Reading mutations in a minibinder against an LTD domain-containing protein

The surface this binder covers is a patch of beta strands bordered by loops, where hydrophobic side chains lie among serines, threonines and acidic residues. It belongs to an LTD domain-containing protein from the Bacteroidota/Chlorobiota group. The binder, a helical protein of 73 residues, meets it with its first two helices.

Target sequence: MKRLTLLLFLLFLISSCSKDDNNTNEGRGLIINEFLASNDYCCTDESGDYDDWVELYNDSNESIDLGGMYFTDTPGDDNPYLIPDTNPSESTISPGGYLILWCDDDQEQGVLHLSKKLKASGESIILIDKDGTTVIDSLTFSSQTTDISMGRNTEDLDEWIFFETPTPGSSNNK

Starting binder: DEELLETLREGVDNVIEMMIEAAENGDAERLERQYEMGMRYIRAAPDSEDIRELAEMLRGIYERLMERVREMQ

Every structure and every change in binding described here is computed, with nothing measured in the lab. Each variant is made from the best design so far, called the incumbent, and compared with it.

What is M18K, in the binder's first helix, likely to do to binding?

Prediction: Likely enhance it, and by a lot. The binder's Met18 only grazes Gly76 and Asp78 in a target loop, whereas Lys18 rests against Asp78 and forms a salt bridge with it. A positive charge beside this acidic loop plausibly outweighs the hydrogen bond to Asp78 that binder Gln34 gives up. M18K is carried forward.

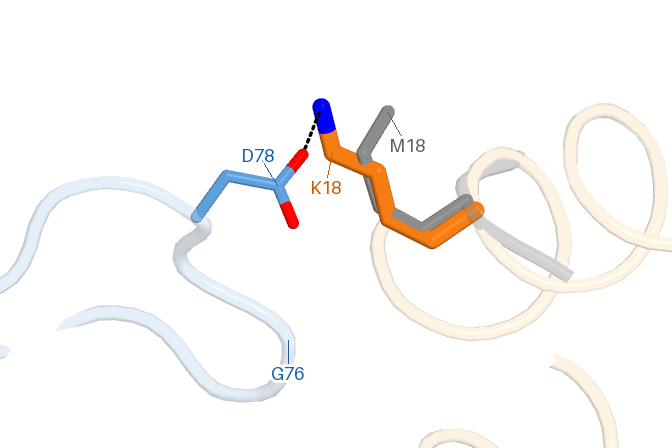
M18K beside target Gly76 and Asp78, with the old side chain in gray, the new one in orange and target residues in blue. Dashes in these pictures mark polar contacts in a single prediction; the discussion ignores those that don't recur across predictions.

True or false: with V15S, also in the first helix, the binder is no longer expected to bind as well as the incumbent.

Prediction: True, it binds far less well. Binder Val15 sits against the ring of target Pro75. The serine variant cannot be placed reliably on the target, so its contacts are unknown, but a smaller, polar side chain presumably covers that nonpolar ring poorly. Val15 stays.

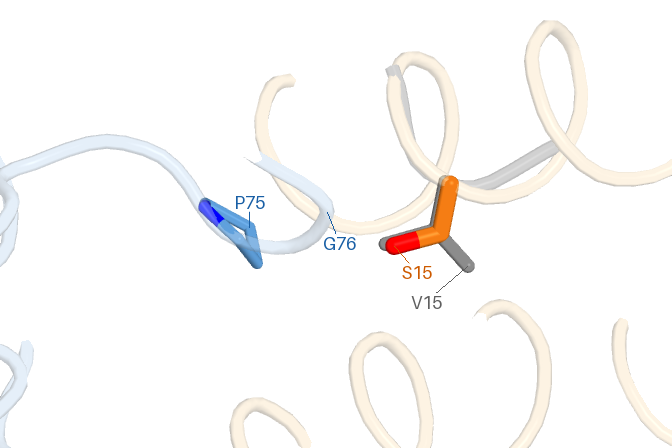
V15S laid onto the earlier design's pose, with target Pro75 and Gly76.

Do T7H and K18Y together leave the binder's predicted affinity intact?

Prediction: No, affinity drops steeply. In the incumbent's first helix, Thr7 lies against target Glu123 and Thr140, and Lys18 pairs with target Asp78. The variant has no dependable bound structure. Tyrosine cannot supply lysine's charge, which may matter, but either mutation could be responsible, and neither is kept.

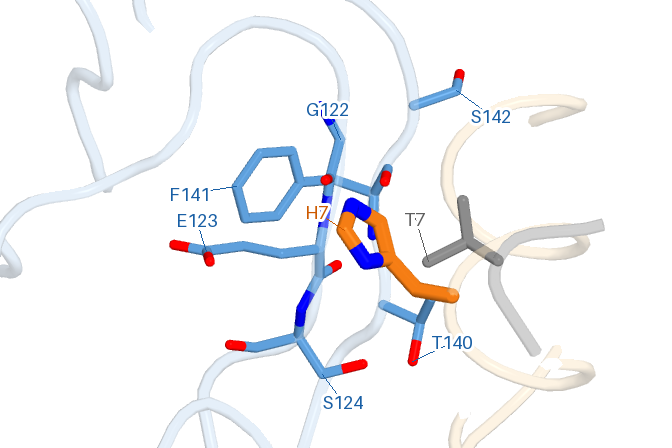
T7H laid onto the earlier design's pose, near target Glu123, Thr140 and their neighbors.

Does T7I alone make this a better binder in the model?

Prediction: Yes, a much better one. Binder Ile7 keeps threonine's contacts with target Glu123 and Thr140 and also reaches Gly122. Isoleucine is branched like threonine but larger and without a hydroxyl, so it probably fills this spot more fully, and it generally suits a helix better. T7I joins M18K in the incumbent.

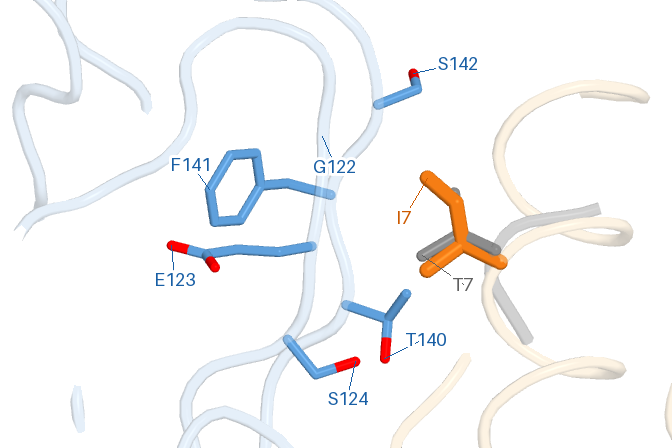
T7I among target residues including Gly122, Glu123 and Thr140.

What are V15T and R30N, one in each contacting helix, likely to do to binding?

Prediction: Likely diminish it severely. The incumbent's Val15 touches target Pro75, and its Arg30 forms a salt bridge with target Asp78. Threonine brings a hydroxyl to the first contact, and asparagine removes the charge from the second. Either could hurt, and the variant's placement is too uncertain to tell more. Both are set aside.

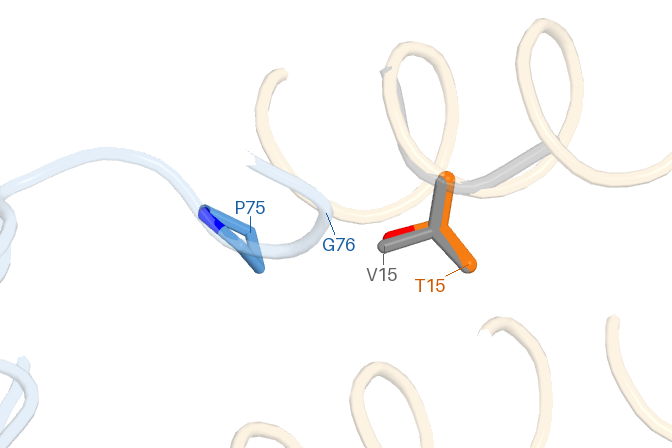
V15T laid onto the earlier design's pose, next to target Pro75 and Gly76.

True or false: with R40H and Y41L in the second helix, predicted binding falls below the incumbent's.

Prediction: False; it binds better now. Binder Arg40 touches target Val135 and hydrogen-bonds to the backbone of Val135 and Ile136. His40 instead lies along Val135, Asp137 and Ser138, with a hydrogen bond to Ser138. Binder Leu41 keeps tyrosine's contacts with target Pro75 and Ile126, loses its contact and hydrogen bond with Ser124, and adds Ser138 and Leu139.

The effects spread. Binder Gln34 gains hydrogen bonds to target Asp78 and the Gly76 backbone, and binder Ile7 reaches target Ser142. Meanwhile binder Leu4, Asn14 and Lys18 lose their packing against target Phe141, Thr74 and Asp78, respectively. The shorter side chains may let the helix settle more snugly on the strands, though neither can be credited alone. Both are carried forward.

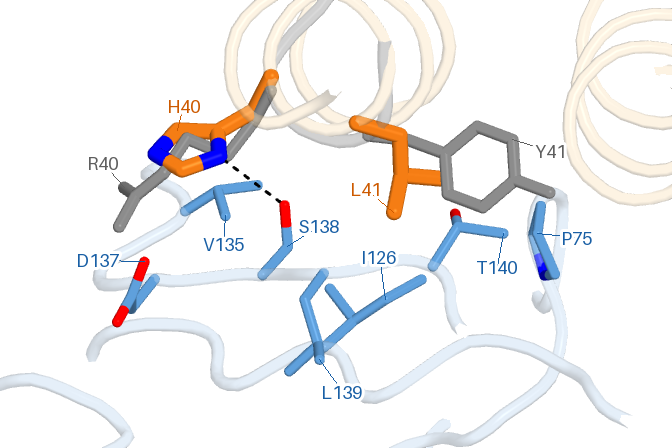
R40H and Y41L, with the old binder laid onto the new pose, near target Pro75, Ile126, Val135, Ser138 and Leu139.

Does the pair D1Y and R59L leave modelled affinity intact?

Prediction: No, affinity drops. Asp1, at the binder's tip, only brushes target Ser142, and Tyr1 finds no lasting contact. Position 59, in the third helix, has no stable hold on the target with either side chain. The contacts do not explain the loss, and the incumbent stands.

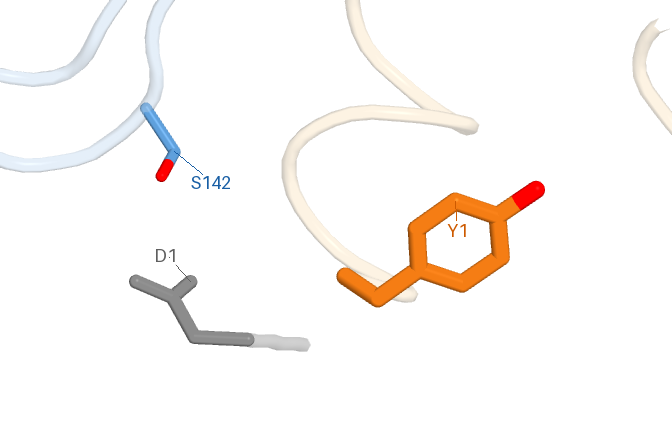
D1Y with target Ser142.

Is E3T, early in the first helix, expected to make this a better binder?

Prediction: No, it is about the same. Binder Glu3 touches target Ser142 and hydrogen-bonds to Ser143, while Thr3 keeps only the Ser142 contact. That hydrogen bond seems to be worth little, as is common where water competes for polar groups. The incumbent keeps Glu3.

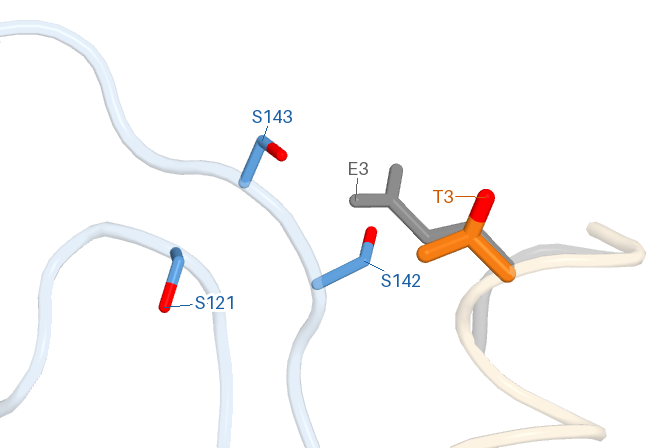
E3T with target Ser121, Ser142 and Ser143.

What is V15S combined with R30Y likely to do to binding?

Prediction: Likely diminish it greatly. Binder Ser15 merely skims target Pro75 and Gly76, and Tyr30 offers target Asp78 a hydrogen bond in place of a salt bridge. Binder Gln34 also loses its grip on that loop. Gains elsewhere, including a salt bridge from binder Lys18 to Asp78, do not compensate. The earlier result for V15S alone makes serine a likely culprit, while the effect of R30Y remains unknown. Neither is kept.

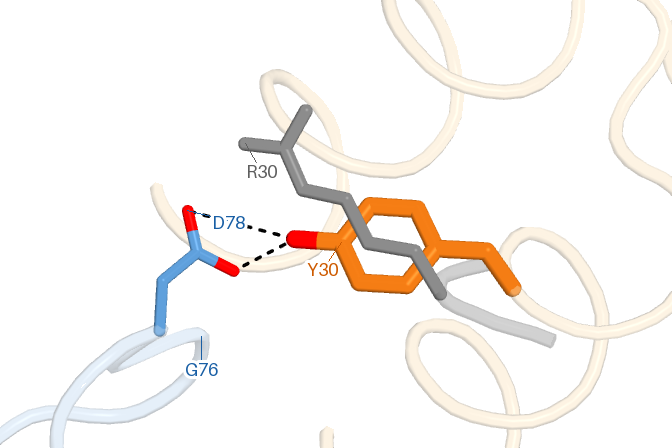
R30Y beside target Gly76 and Asp78.

True or false: with M37L in the second helix, the binder is predicted to bind less well than the incumbent.

Prediction: True, binding weakens. Binder Met37 spans target Pro75, Gly76 and Ile126. Leu37 trades Gly76 for Val135, and binder Gln34 loses both hydrogen bonds to the loop, although Lys18 regains its salt bridge. Methionine's flexible, unbranched chain may fit better between loop and strand. Met37 stays.

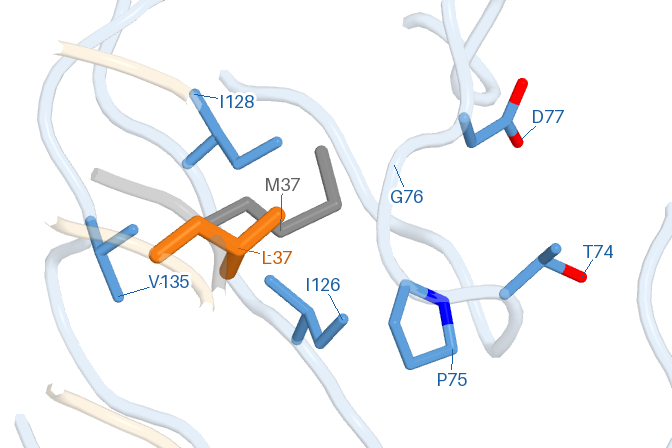
M37L among target residues including Pro75, Gly76, Ile126 and Val135.

Does E32A, in the same helix, leave computed affinity intact?

Prediction: Yes, affinity is essentially intact. Binder Glu32 has only a glancing contact with target Thr133, and Ala32 has none that persists, so there is apparently little to lose. The incumbent is unchanged.

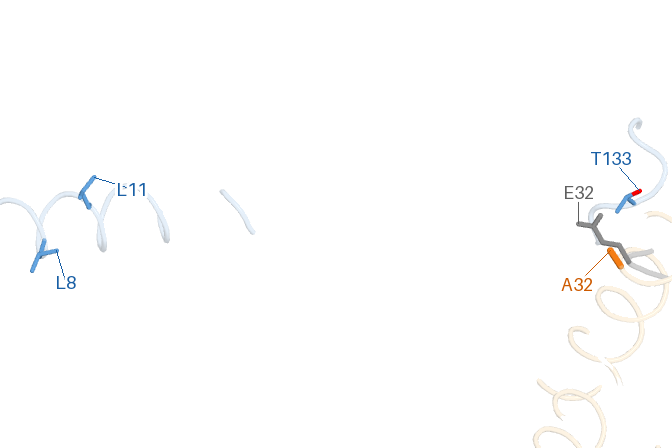
E32A with target Leu8, Leu11 and Thr133.

Does R59M, in the third helix, make for a better binder in the model?

Prediction: No, it is hardly different. Neither arginine nor methionine engages the target consistently from here, which fits the neutral result. Arg59 remains.

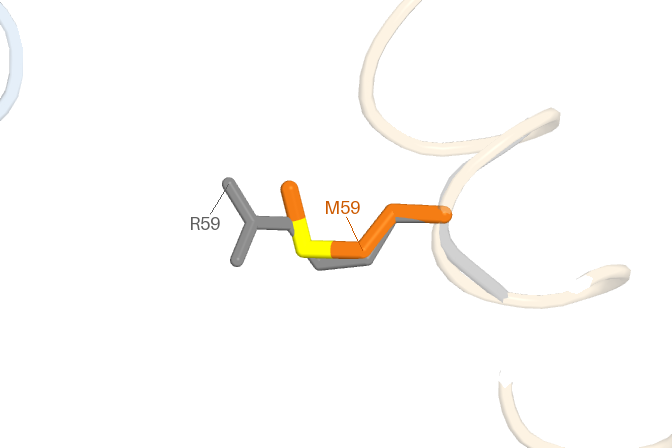
R59M, with the old binder laid onto the new pose and no target residue close enough to draw.

What is Q73V, at the binder's C-terminus, likely to do to binding?

Prediction: Likely nothing much. This loop residue makes no sustained contact with the target before or after the mutation, and Gln73 is retained.

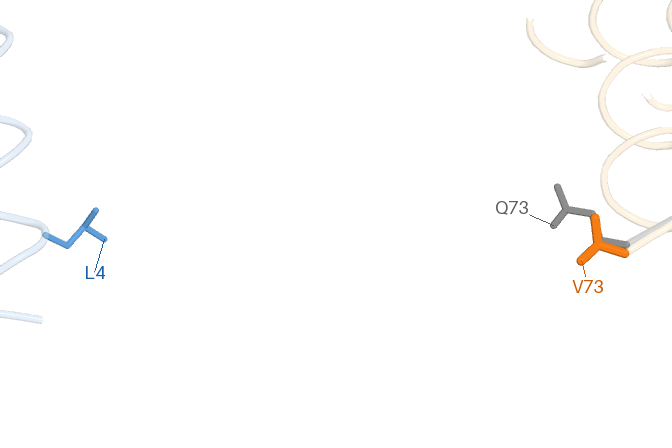
Q73V with target Leu4.

True or false: with I7L in the first helix, expected binding no longer matches the incumbent's.

Prediction: False; it binds about as well. Binder Leu7 keeps isoleucine's contacts with target Gly122 and Ser142 but lets go of Glu123 and Thr140. This suggests that nonpolar bulk matters more here than exact shape. With no clear gain, Ile7 stays.

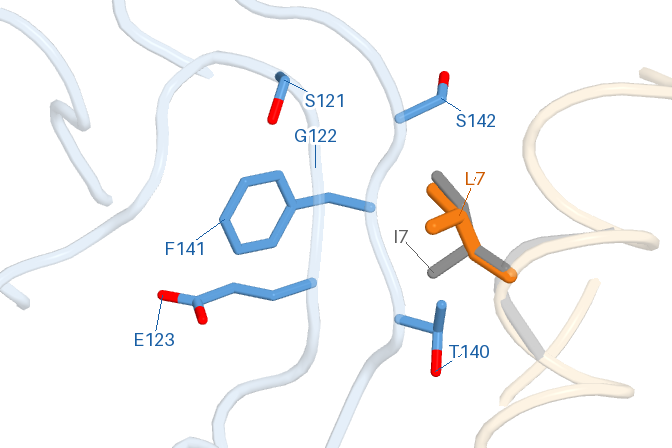
I7L among target residues including Gly122, Glu123, Thr140 and Ser142.

Does H40L, in the second helix, leave predicted affinity intact?

Prediction: No, affinity falls sharply. Binder Leu40 holds on to target Val135 but loses histidine's contacts with Asp137 and Ser138, including the hydrogen bond. Binder Met37 also slips off target Pro75 and Gly76, and binder Glu21 comes close to the like-charged target Asp78. A purely nonpolar side chain seems ill suited to this partly polar stretch. His40 stays.

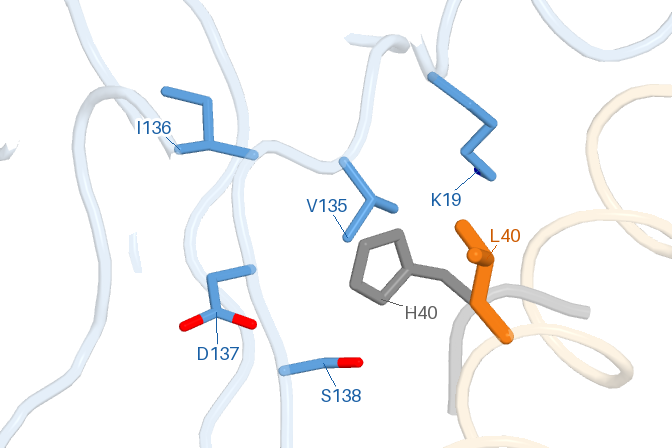
H40L near target Val135, Ile136, Asp137 and Ser138.

The best design overall carries T7I, M18K, R40H and Y41L. It is predicted to bind far better than the starting binder, and its interface is modelled with confidence.

Final binder: DEELLEILREGVDNVIEKMIEAAENGDAERLERQYEMGMHLIRAAPDSEDIRELAEMLRGIYERLMERVREMQ

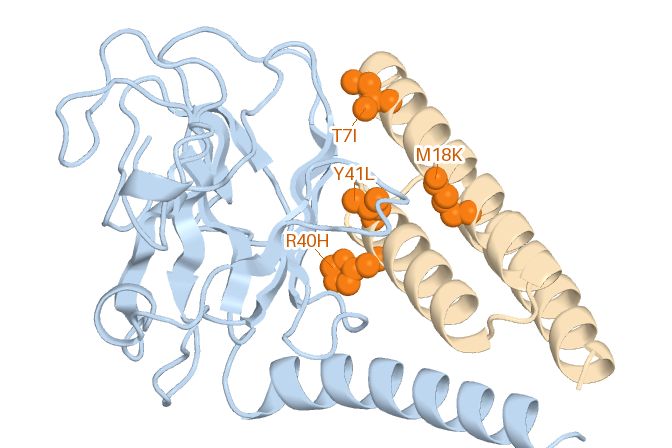
The whole final complex, with the target in pale blue, the binder in pale orange and the side chains that differ from the start as orange spheres.

Against this target, the predictions favor a binder that covers target Pro75 and Ile126 with nonpolar side chains. Binder Val15, Met37 and Leu41 all meet the proline, and the latter two also reach the isoleucine. At binder position 7, a bulky aliphatic residue, either isoleucine or leucine, suits the surface near target Gly122 and Ser142.

Around that core, the predictions favor polar partners. Binder His40 hydrogen-bonds to target Ser138, while binder Arg30 and Gln34 engage target Asp78. Lysine is preferred to methionine at binder position 18, beside the same acidic loop, although in the final model it rests on target Gly76 without its earlier salt bridge.

The changes to avoid are serine at binder position 15 and leucine at 37 or 40. Replacing Lys18 or Arg30 with an uncharged residue is suspect, as are V15T, T7H, D1Y and R59L, but each of these appears only in a double mutant. The single mutations tried at binder positions 3, 32, 59 and 73 make little difference to predicted binding.